User: A methionine sits in a loop of my target, a Knr4/Smi1-like domain-containing protein from Gammaproteobacteria. How does my nanobody meet the surface around it?

Target: MNIDEFNSVFDKVKSAKPLWLEGEMDPKASDEAISDVESKLGVKFPSQFVEFVQSFGAGYFGFTNVFSVSSSSEWYFLDVLKQFSFPENFIPVSDDETGGYFGFLVKENMCSGAVYYWHSSEGVEPKLKYESFYDYLVEVALKK

Starting nanobody: EVQLVESGGGLVQAGGSLRLSCVASGITVSDSVLAWYRQPPGNERDWVATIYRSQIYYADSVKGRFTVSRDNAKNTLYLQMNSLEPEDTATYYCWDDFTEIWGQGTLVTVSS

Folding the sequences together gives this model.
């Protein structure tokens, strides 16, 4: 889905289930903060992830977390990525609190827009789960 | 520079079949995350299917009727569409997920 479709779903959920979205999110990301993390990770984030963190921020969002470009965040990318040996072609952006991670494939420093799932106990190639980041958020964060 | 060129669209009766092609340059189809999308008249683009290596995923609305395949020697992605319905009428687009490049699209019209 695109951003207009995502915003439509978000507005409906916020109106119907405001308590699902009351969690304190990280501040909206600046271009500089995004570019700094991209440089340190050696990747370019997909457009929908950039749009989301600039418009909504990161951290808690509905029933999921989103890793943050803010160095003050509990889920700061660089702190999270130190904790595990992730597949070299994979950048995680959320965890399911079971040792599993949702994230993007990486090829030649570019991230996929499609969302993949990798579990730390399995050691296998990440598996395609959602065709875009907004489809992931709608399903997992917003329960739609 | 990355280019994606779709072809094979046309007019077909309900219950018919078409095969769409997407010829790629500037990327290698065997090592890319590629997708088919469609845009019905007056609507947003809808996801149809995604392929990466041996992983292929379909939208529920096309499962069992549409099949994605590749010809690596021709650097070409295919969409075989069977049991076409009027609701399948759309412009079909090839998408490279890593570069975020769209093709120009090919029109499919399914008449009842």
């Amino acid at each position: 889905m695109n951003i207009d479709e995502f915003n439509s779903v978000f507005d409906k959920v916020k109106s119907a289930k405001p308590l699902w979205l009351e969690g304190e999110m990280d501040p909206k990301a600046s271009d500089e903060a995004i570019s700094d993390v991209e440089s340190k990770l050696g990747v370019k984030f997909p457009s929908q992830f950039v749009e989301f963190v600039q418009s909504f921020g990161a951290g808690y969002f509905g029933f999921t977390n989103v890793f943050s470009v803010s160095s003050s965040s509990e889920w700061y990318f660089l702190d999270v990525l130190k904790q595990f040996s992730f597949p070299e072609n994979f950048i995680p952006v959320s965890d399911d609190e079971t040792g599993g991670y949702f994230g993007f494939l990486v090829k030649e420093n570019m991230c996929s827009g499609a969302v993949y799932y990798w579990h730390s106990s399995e050691g296998v190639e990440p598996k395609l789960k959602y065709e875009s980041f907004y489809d992931y958020l709608v399903e997992v964060a917003l329960k739609k | 520079e990355v280019q994606l060129v779709e072809s094979g669209g046309g007019l077909v009766q309900a219950g018919g079949s078409l095969r769409l092609s997407c010829v790629a340059s500037g990327i290698t189809v065997s090592d890319s995350v590629l997708a088919w999308y469609r845009q019905p008249p007056g609507n947003e683009r809808d996801w149809v299917a995604t392929i990466y290596r041996s992983q292929i995923y379909y939208a529920d609305s096309v499962k069992g009727r549409f099949t994605v395949s590749r010809d690596n020697a021709k650097n070409t992605l295919y969409l075989q569409m069977n049991s076409l319905e009027p609701e399948d009428t759309a412009t079909y687009y090839c998408w490279d997920d890593f570069t975020e490049i769209w093709g120009q699209g090919t029109l499919v019209t399914v008449s009842s």

Model: That is target M110, and the binder's CDR3 lies against its loop. CDR1 reaches target K107, while CDR2 covers L105, Y116 and the stretch around L128. Every structure and effect on binding here is computed, not measured.

User: If Y57->F/E100->D is made in the binder, do you expect stronger or weaker binding?

Model: Weaker, by prediction, so the parent sequence stays. The substitutions remove the hydroxyl from Y57, which hydrogen-bonds to the target's L128 backbone, and shorten E100, which bonds to target S47. The design has no reliable placement, and either change could be responsible.

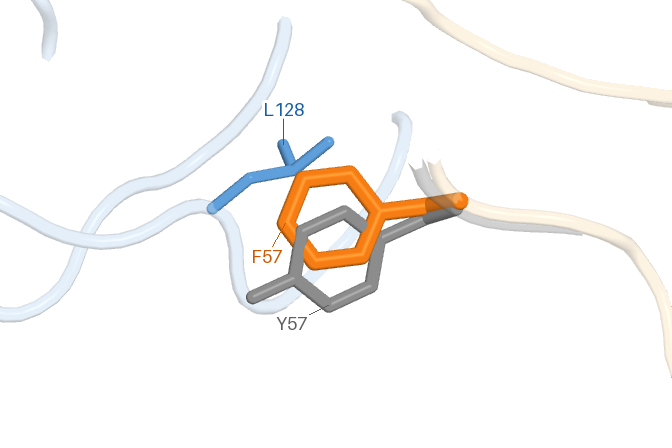
Y57->F is overlaid on the parent pose beside target L128, with the old side chain gray, the new one orange and target residues blue. In every panel, a dashed line is a polar contact in that particular model; a bond that most other predictions lack is treated as absent in the text.

User: Does Y57->T render the binder less effective?

Model: No, it is predicted to be far more effective, and this becomes the parent sequence. Threonine gives up the backbone hydrogen bond but still rests against target L128. That bond is evidently dispensable, and a compact, branched side chain may fit this CDR2 position better than a ring.

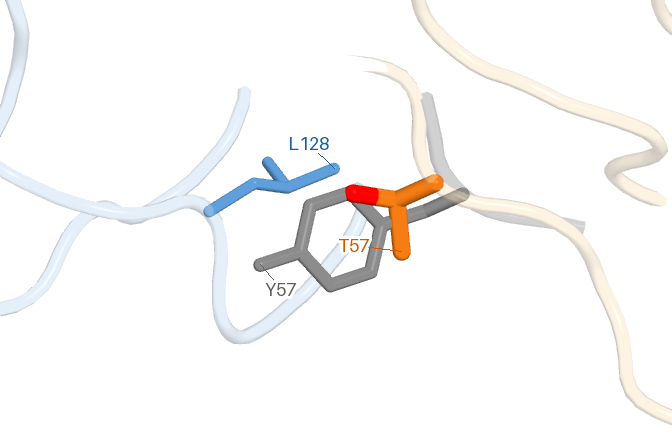
Y57->T is shown beside target L128.

User: Tell me if Q55->R compromises binding.

Model: Yes, predicted binding is badly compromised. In CDR2, Q55 hydrogen-bonds to the target backbone at P126 and L128 and lies against K127. The arginine design cannot be placed with confidence; a longer, positive side chain may sit poorly beside that lysine.

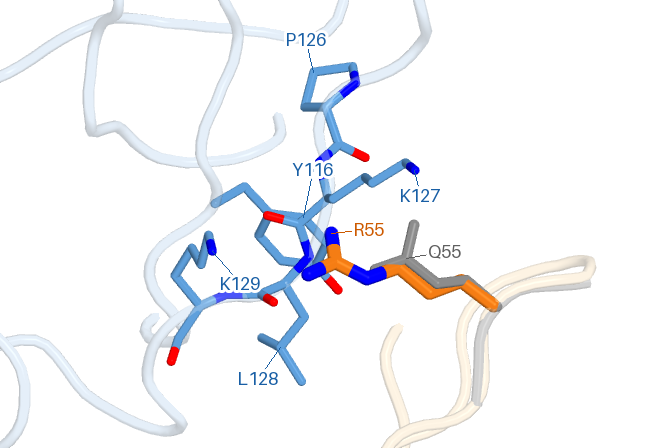
Q55->R is overlaid on the parent pose near target P126, K127 and L128.

User: With F98->E, would you call the result a stronger or weaker binder?

Model: Much weaker, as modelled. The CDR3 ring of F98 nestles among target L105, V106, K107, M110, C111 and S112. Glutamate yields no dependable complex, plausibly because it replaces a broad nonpolar surface with a charge that is costly to bury.

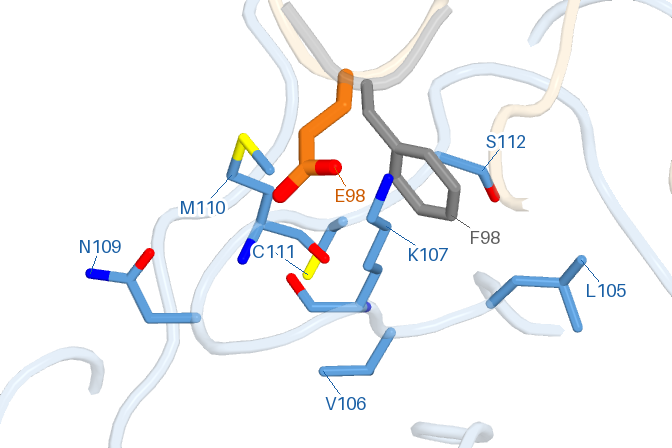
F98->E is overlaid on the parent pose among target L105, K107 and M110.

User: Does T99->R make the binder less effective?

Model: No, more effective in the prediction, and the substitution is carried forward. In CDR3, T99 only grazes target M110, whereas arginine lies against it. The long side chain's packing may outweigh its positive charge sitting near target K107.

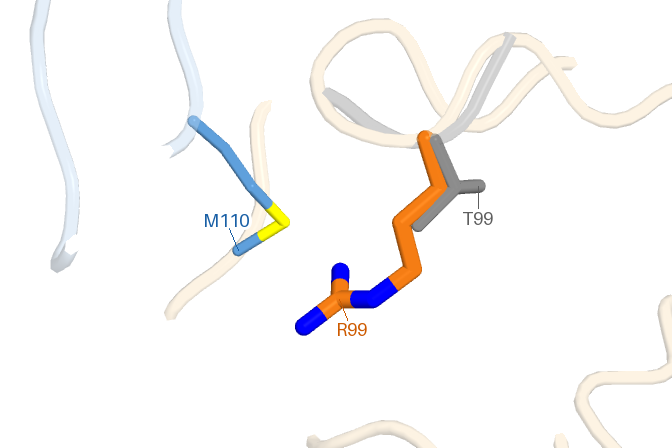
T99->R is shown beside target M110.

User: Tell me if D31->Y/F98->L compromises binding.

Model: Yes, computed binding falls sharply, with no trustworthy pose. Tyrosine cannot keep the salt bridge from D31 in CDR1 to target K107, and leucine offers the M110 loop less surface than phenylalanine. This design cannot separate the two effects.

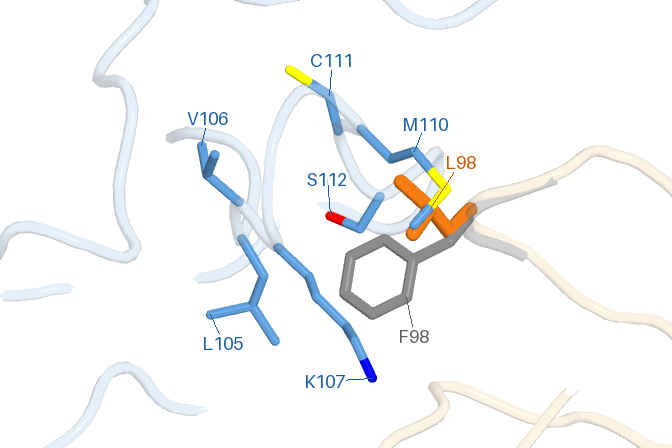
F98->L is overlaid on the parent pose near target L105, K107 and M110.

User: Would R99->Y give a stronger or weaker binder?

Model: A far weaker one is predicted. Arginine leans on target M110, while the tyrosine design finds no convincing placement. Perhaps a rigid ring cannot follow the methionine as a flexible chain can.

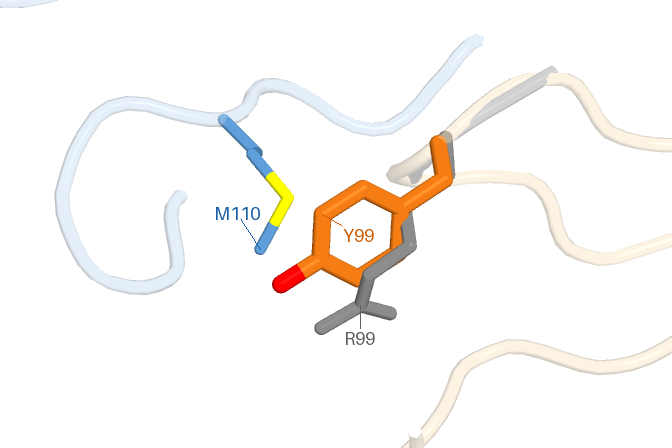
R99->Y is overlaid on the parent pose beside target M110.

User: Does D31->G/F98->D render the binder less effective?

Model: Yes, it is expected to be far less effective, and its position is uncertain. Glycine removes the salt bridge to target K107, and aspartate puts a charge where the ring meets L105 and M110. Either or both could explain the loss.

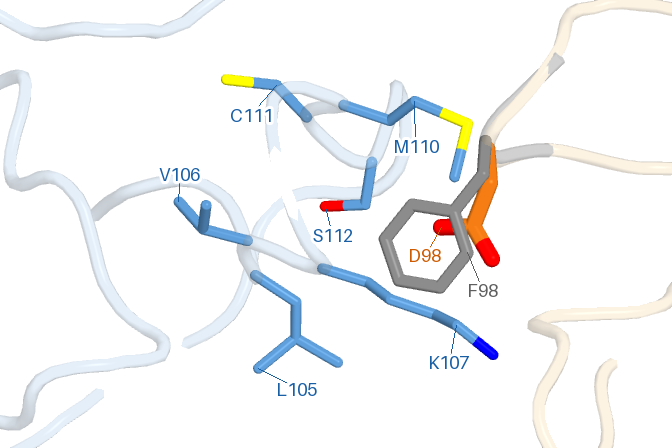
F98->D is overlaid on the parent pose among target L105, M110 and C111.

User: Tell me if D97->N compromises binding.

Model: Yes, severely, according to the prediction. In CDR3, D97 hydrogen-bonds to the target backbone at G113 and A114. Asparagine bonds to both too, and binder W47 and T50 gain hydrogen bonds to target E131, so the contacts do not explain the result. The negative charge itself may matter.

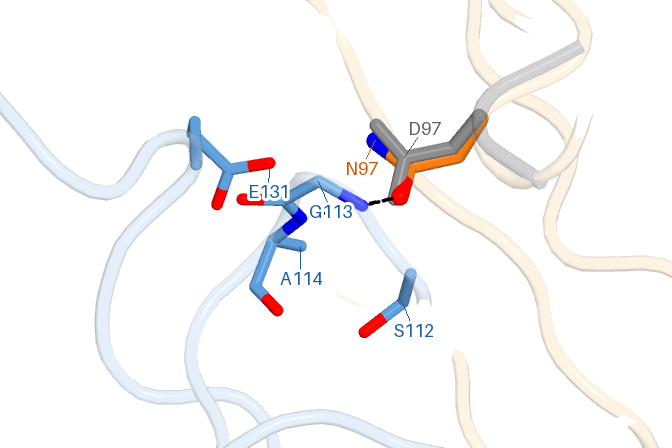
D97->N is shown with target S112, G113, A114 and E131.

User: If V33->L/F98->Y is made, is the binder stronger or weaker?

Model: Stronger, as computed, and both substitutions join the parent sequence. In CDR1, V33 only brushes target L105 and Y116, whereas the longer leucine settles against A114 and Y116. Tyrosine keeps the ring's contacts and adds target V106, which phenylalanine no longer reaches in the parent. Binder Q55 loses its backbone hydrogen bonds and shifts from target K127 to rest on P126. Fuller packing may explain the gain, but neither substitution can be credited alone.

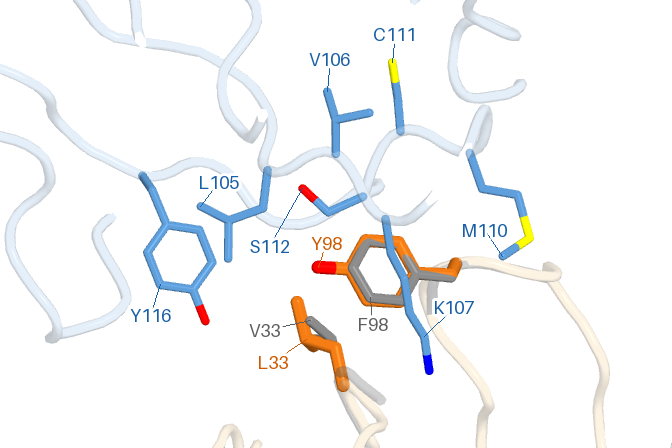
V33->L/F98->Y is shown with target L105, V106, M110 and Y116.

User: Does V29->I/Y98->F leave the binder less effective?

Model: Yes, far less effective by prediction. Position 29 in CDR1 makes no steady target contact with either side chain. The restored phenylalanine meets target F63 instead of the M110 loop, and binder D31 loses its salt bridge. Since phenylalanine fits that loop in earlier designs, the missing hydroxyl may not be the whole cause; isoleucine could act indirectly on CDR1's shape.

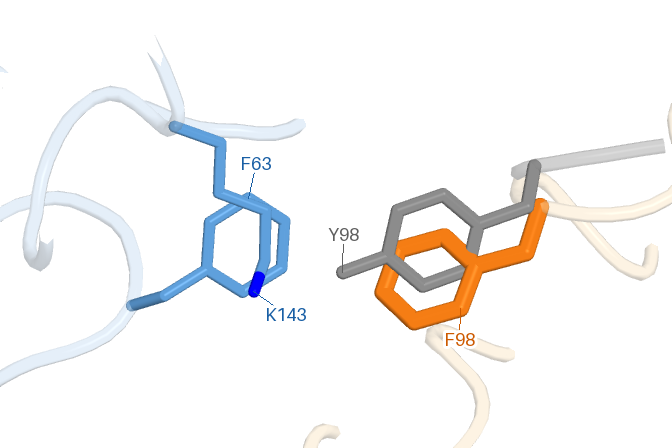
Y98->F is shown near target F63 and K143, with the parent binder overlaid on the new pose.

User: Tell me if E100->T compromises binding.

Model: Yes, modelled binding suffers greatly. In CDR3, E100 hydrogen-bonds to both the backbone and side chain of target S47. Threonine gives no reliable pose and, being short and neutral, probably cannot reproduce those bonds.

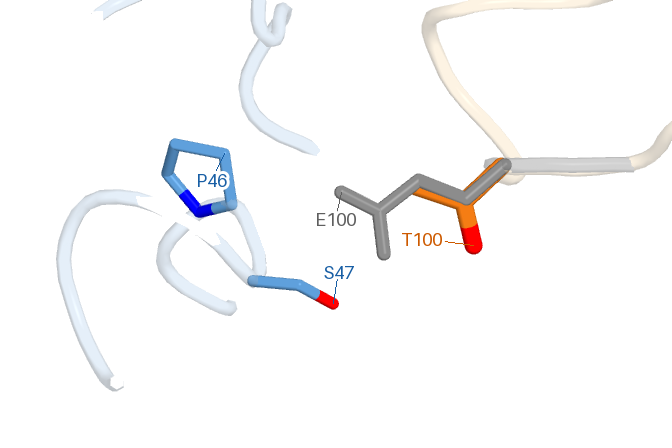
E100->T is overlaid on the parent pose beside target P46 and S47.

User: Would you call the Y52->I design stronger or weaker?

Model: Much weaker, in the prediction. The CDR2 ring of Y52 rests on target L105, but with isoleucine the nanobody docks differently and this position meets target F63. The flat ring may help hold the original orientation.

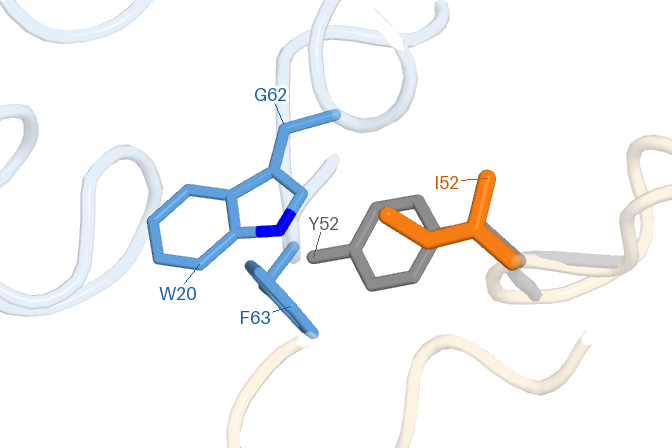
Y52->I is shown near target W20, G62 and F63, with the parent binder overlaid on the new pose.

User: Does Y52->W/Q55->R render the binder less effective?

Model: Yes, it is predicted to be far less effective, and it again docks differently. W52 trades target L105 for Y60, F63 and the G62 backbone. R55 leaves target P126, touches Y60 and hydrogen-bonds to the W20 and E22 backbones. Q55->R alone fares badly in an earlier parent, so tryptophan's share is unclear.

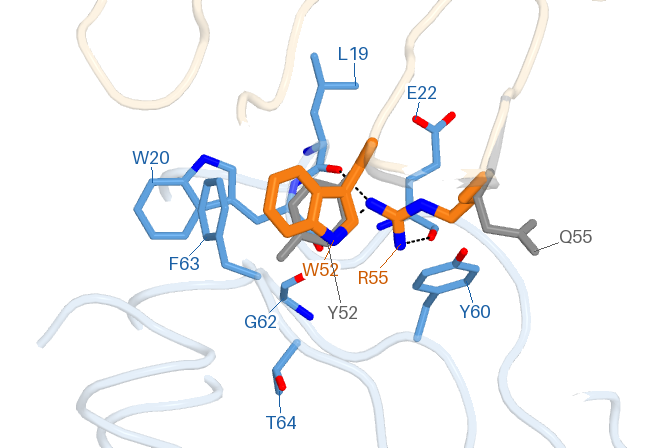
Y52->W/Q55->R is shown near target W20, E22, Y60 and F63, with the parent binder overlaid on the new pose.

User: Tell me if D97->L compromises binding.

Model: Yes, a large loss is predicted, with no well-defined complex. Leucine's side chain cannot make aspartate's hydrogen bonds to the target backbone at G113 and A114, which may leave those polar groups without partners.

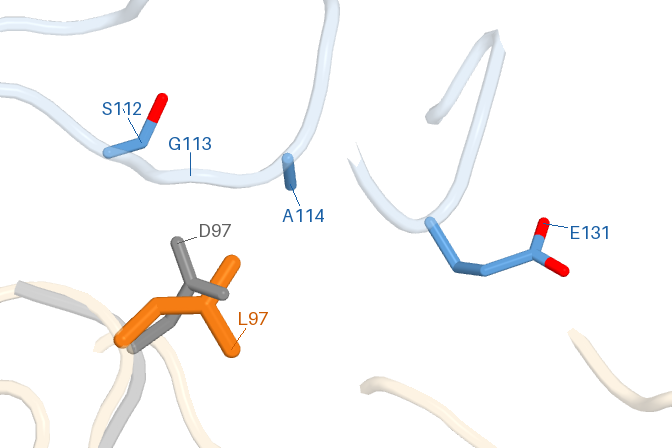
D97->L is overlaid on the parent pose near target S112, G113 and A114.

User: If R99->N is made, is the result stronger or weaker?

Model: Far weaker, as computed, and its placement is uncertain. Asparagine may be too short and polar to lie along target M110 as arginine does. As with tyrosine, removing the positive charge near target K107 brings no net benefit.

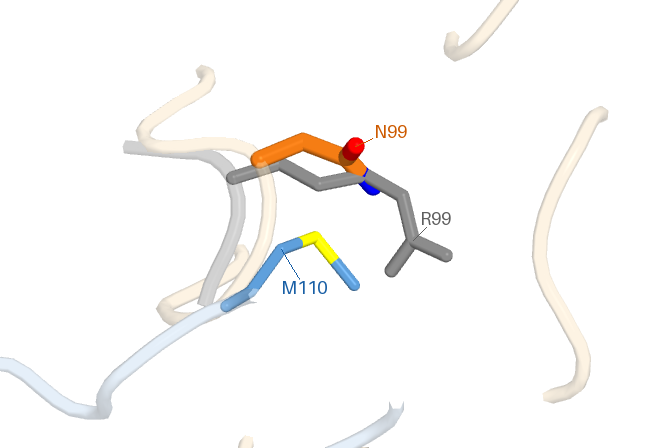
R99->N is overlaid on the parent pose beside target M110.

User: Which design is best overall?

Model: The one carrying V33->L/Y57->T/F98->Y/T99->R, which has a confidently modelled interface and is predicted to bind far better than the start.

Its sequence: EVQLVESGGGLVQAGGSLRLSCVASGITVSDSLLAWYRQPPGNERDWVATIYRSQITYADSVKGRFTVSRDNAKNTLYLQMNSLEPEDTATYYCWDDYREIWGQGTLVTVSS

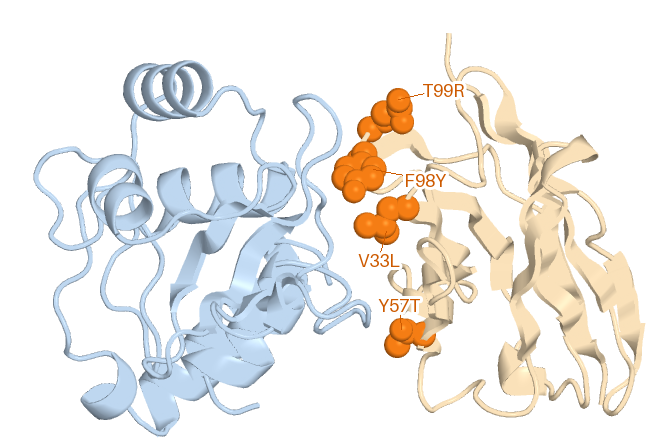
The whole final complex shows the target in pale blue and the binder in pale orange, with side chains that differ from the start as orange spheres.

User: What does this target want from a binder?

Model: The predictions favor a CDR3 with an aromatic ring at 98 against the target's L105 to S112 stretch, and a long, flexible arginine at 99 along M110. On either side, they favor aspartate at 97 for the target's G113 and A114 backbone, and glutamate at 100 to reach S47.

In CDR2, they favor tyrosine at 52 on target L105, glutamine at 55 by P126 and a compact threonine at 57 on L128. In CDR1, the best design has aspartate at 31 for target K107 and leucine at 33 for A114 and Y116, though neither position is varied alone.

They disfavor an acid at binder position 98, arginine at 55, isoleucine at 52, tyrosine or asparagine at 99, and loss of the acids at 97 and 100, even through a change as modest as aspartate to asparagine.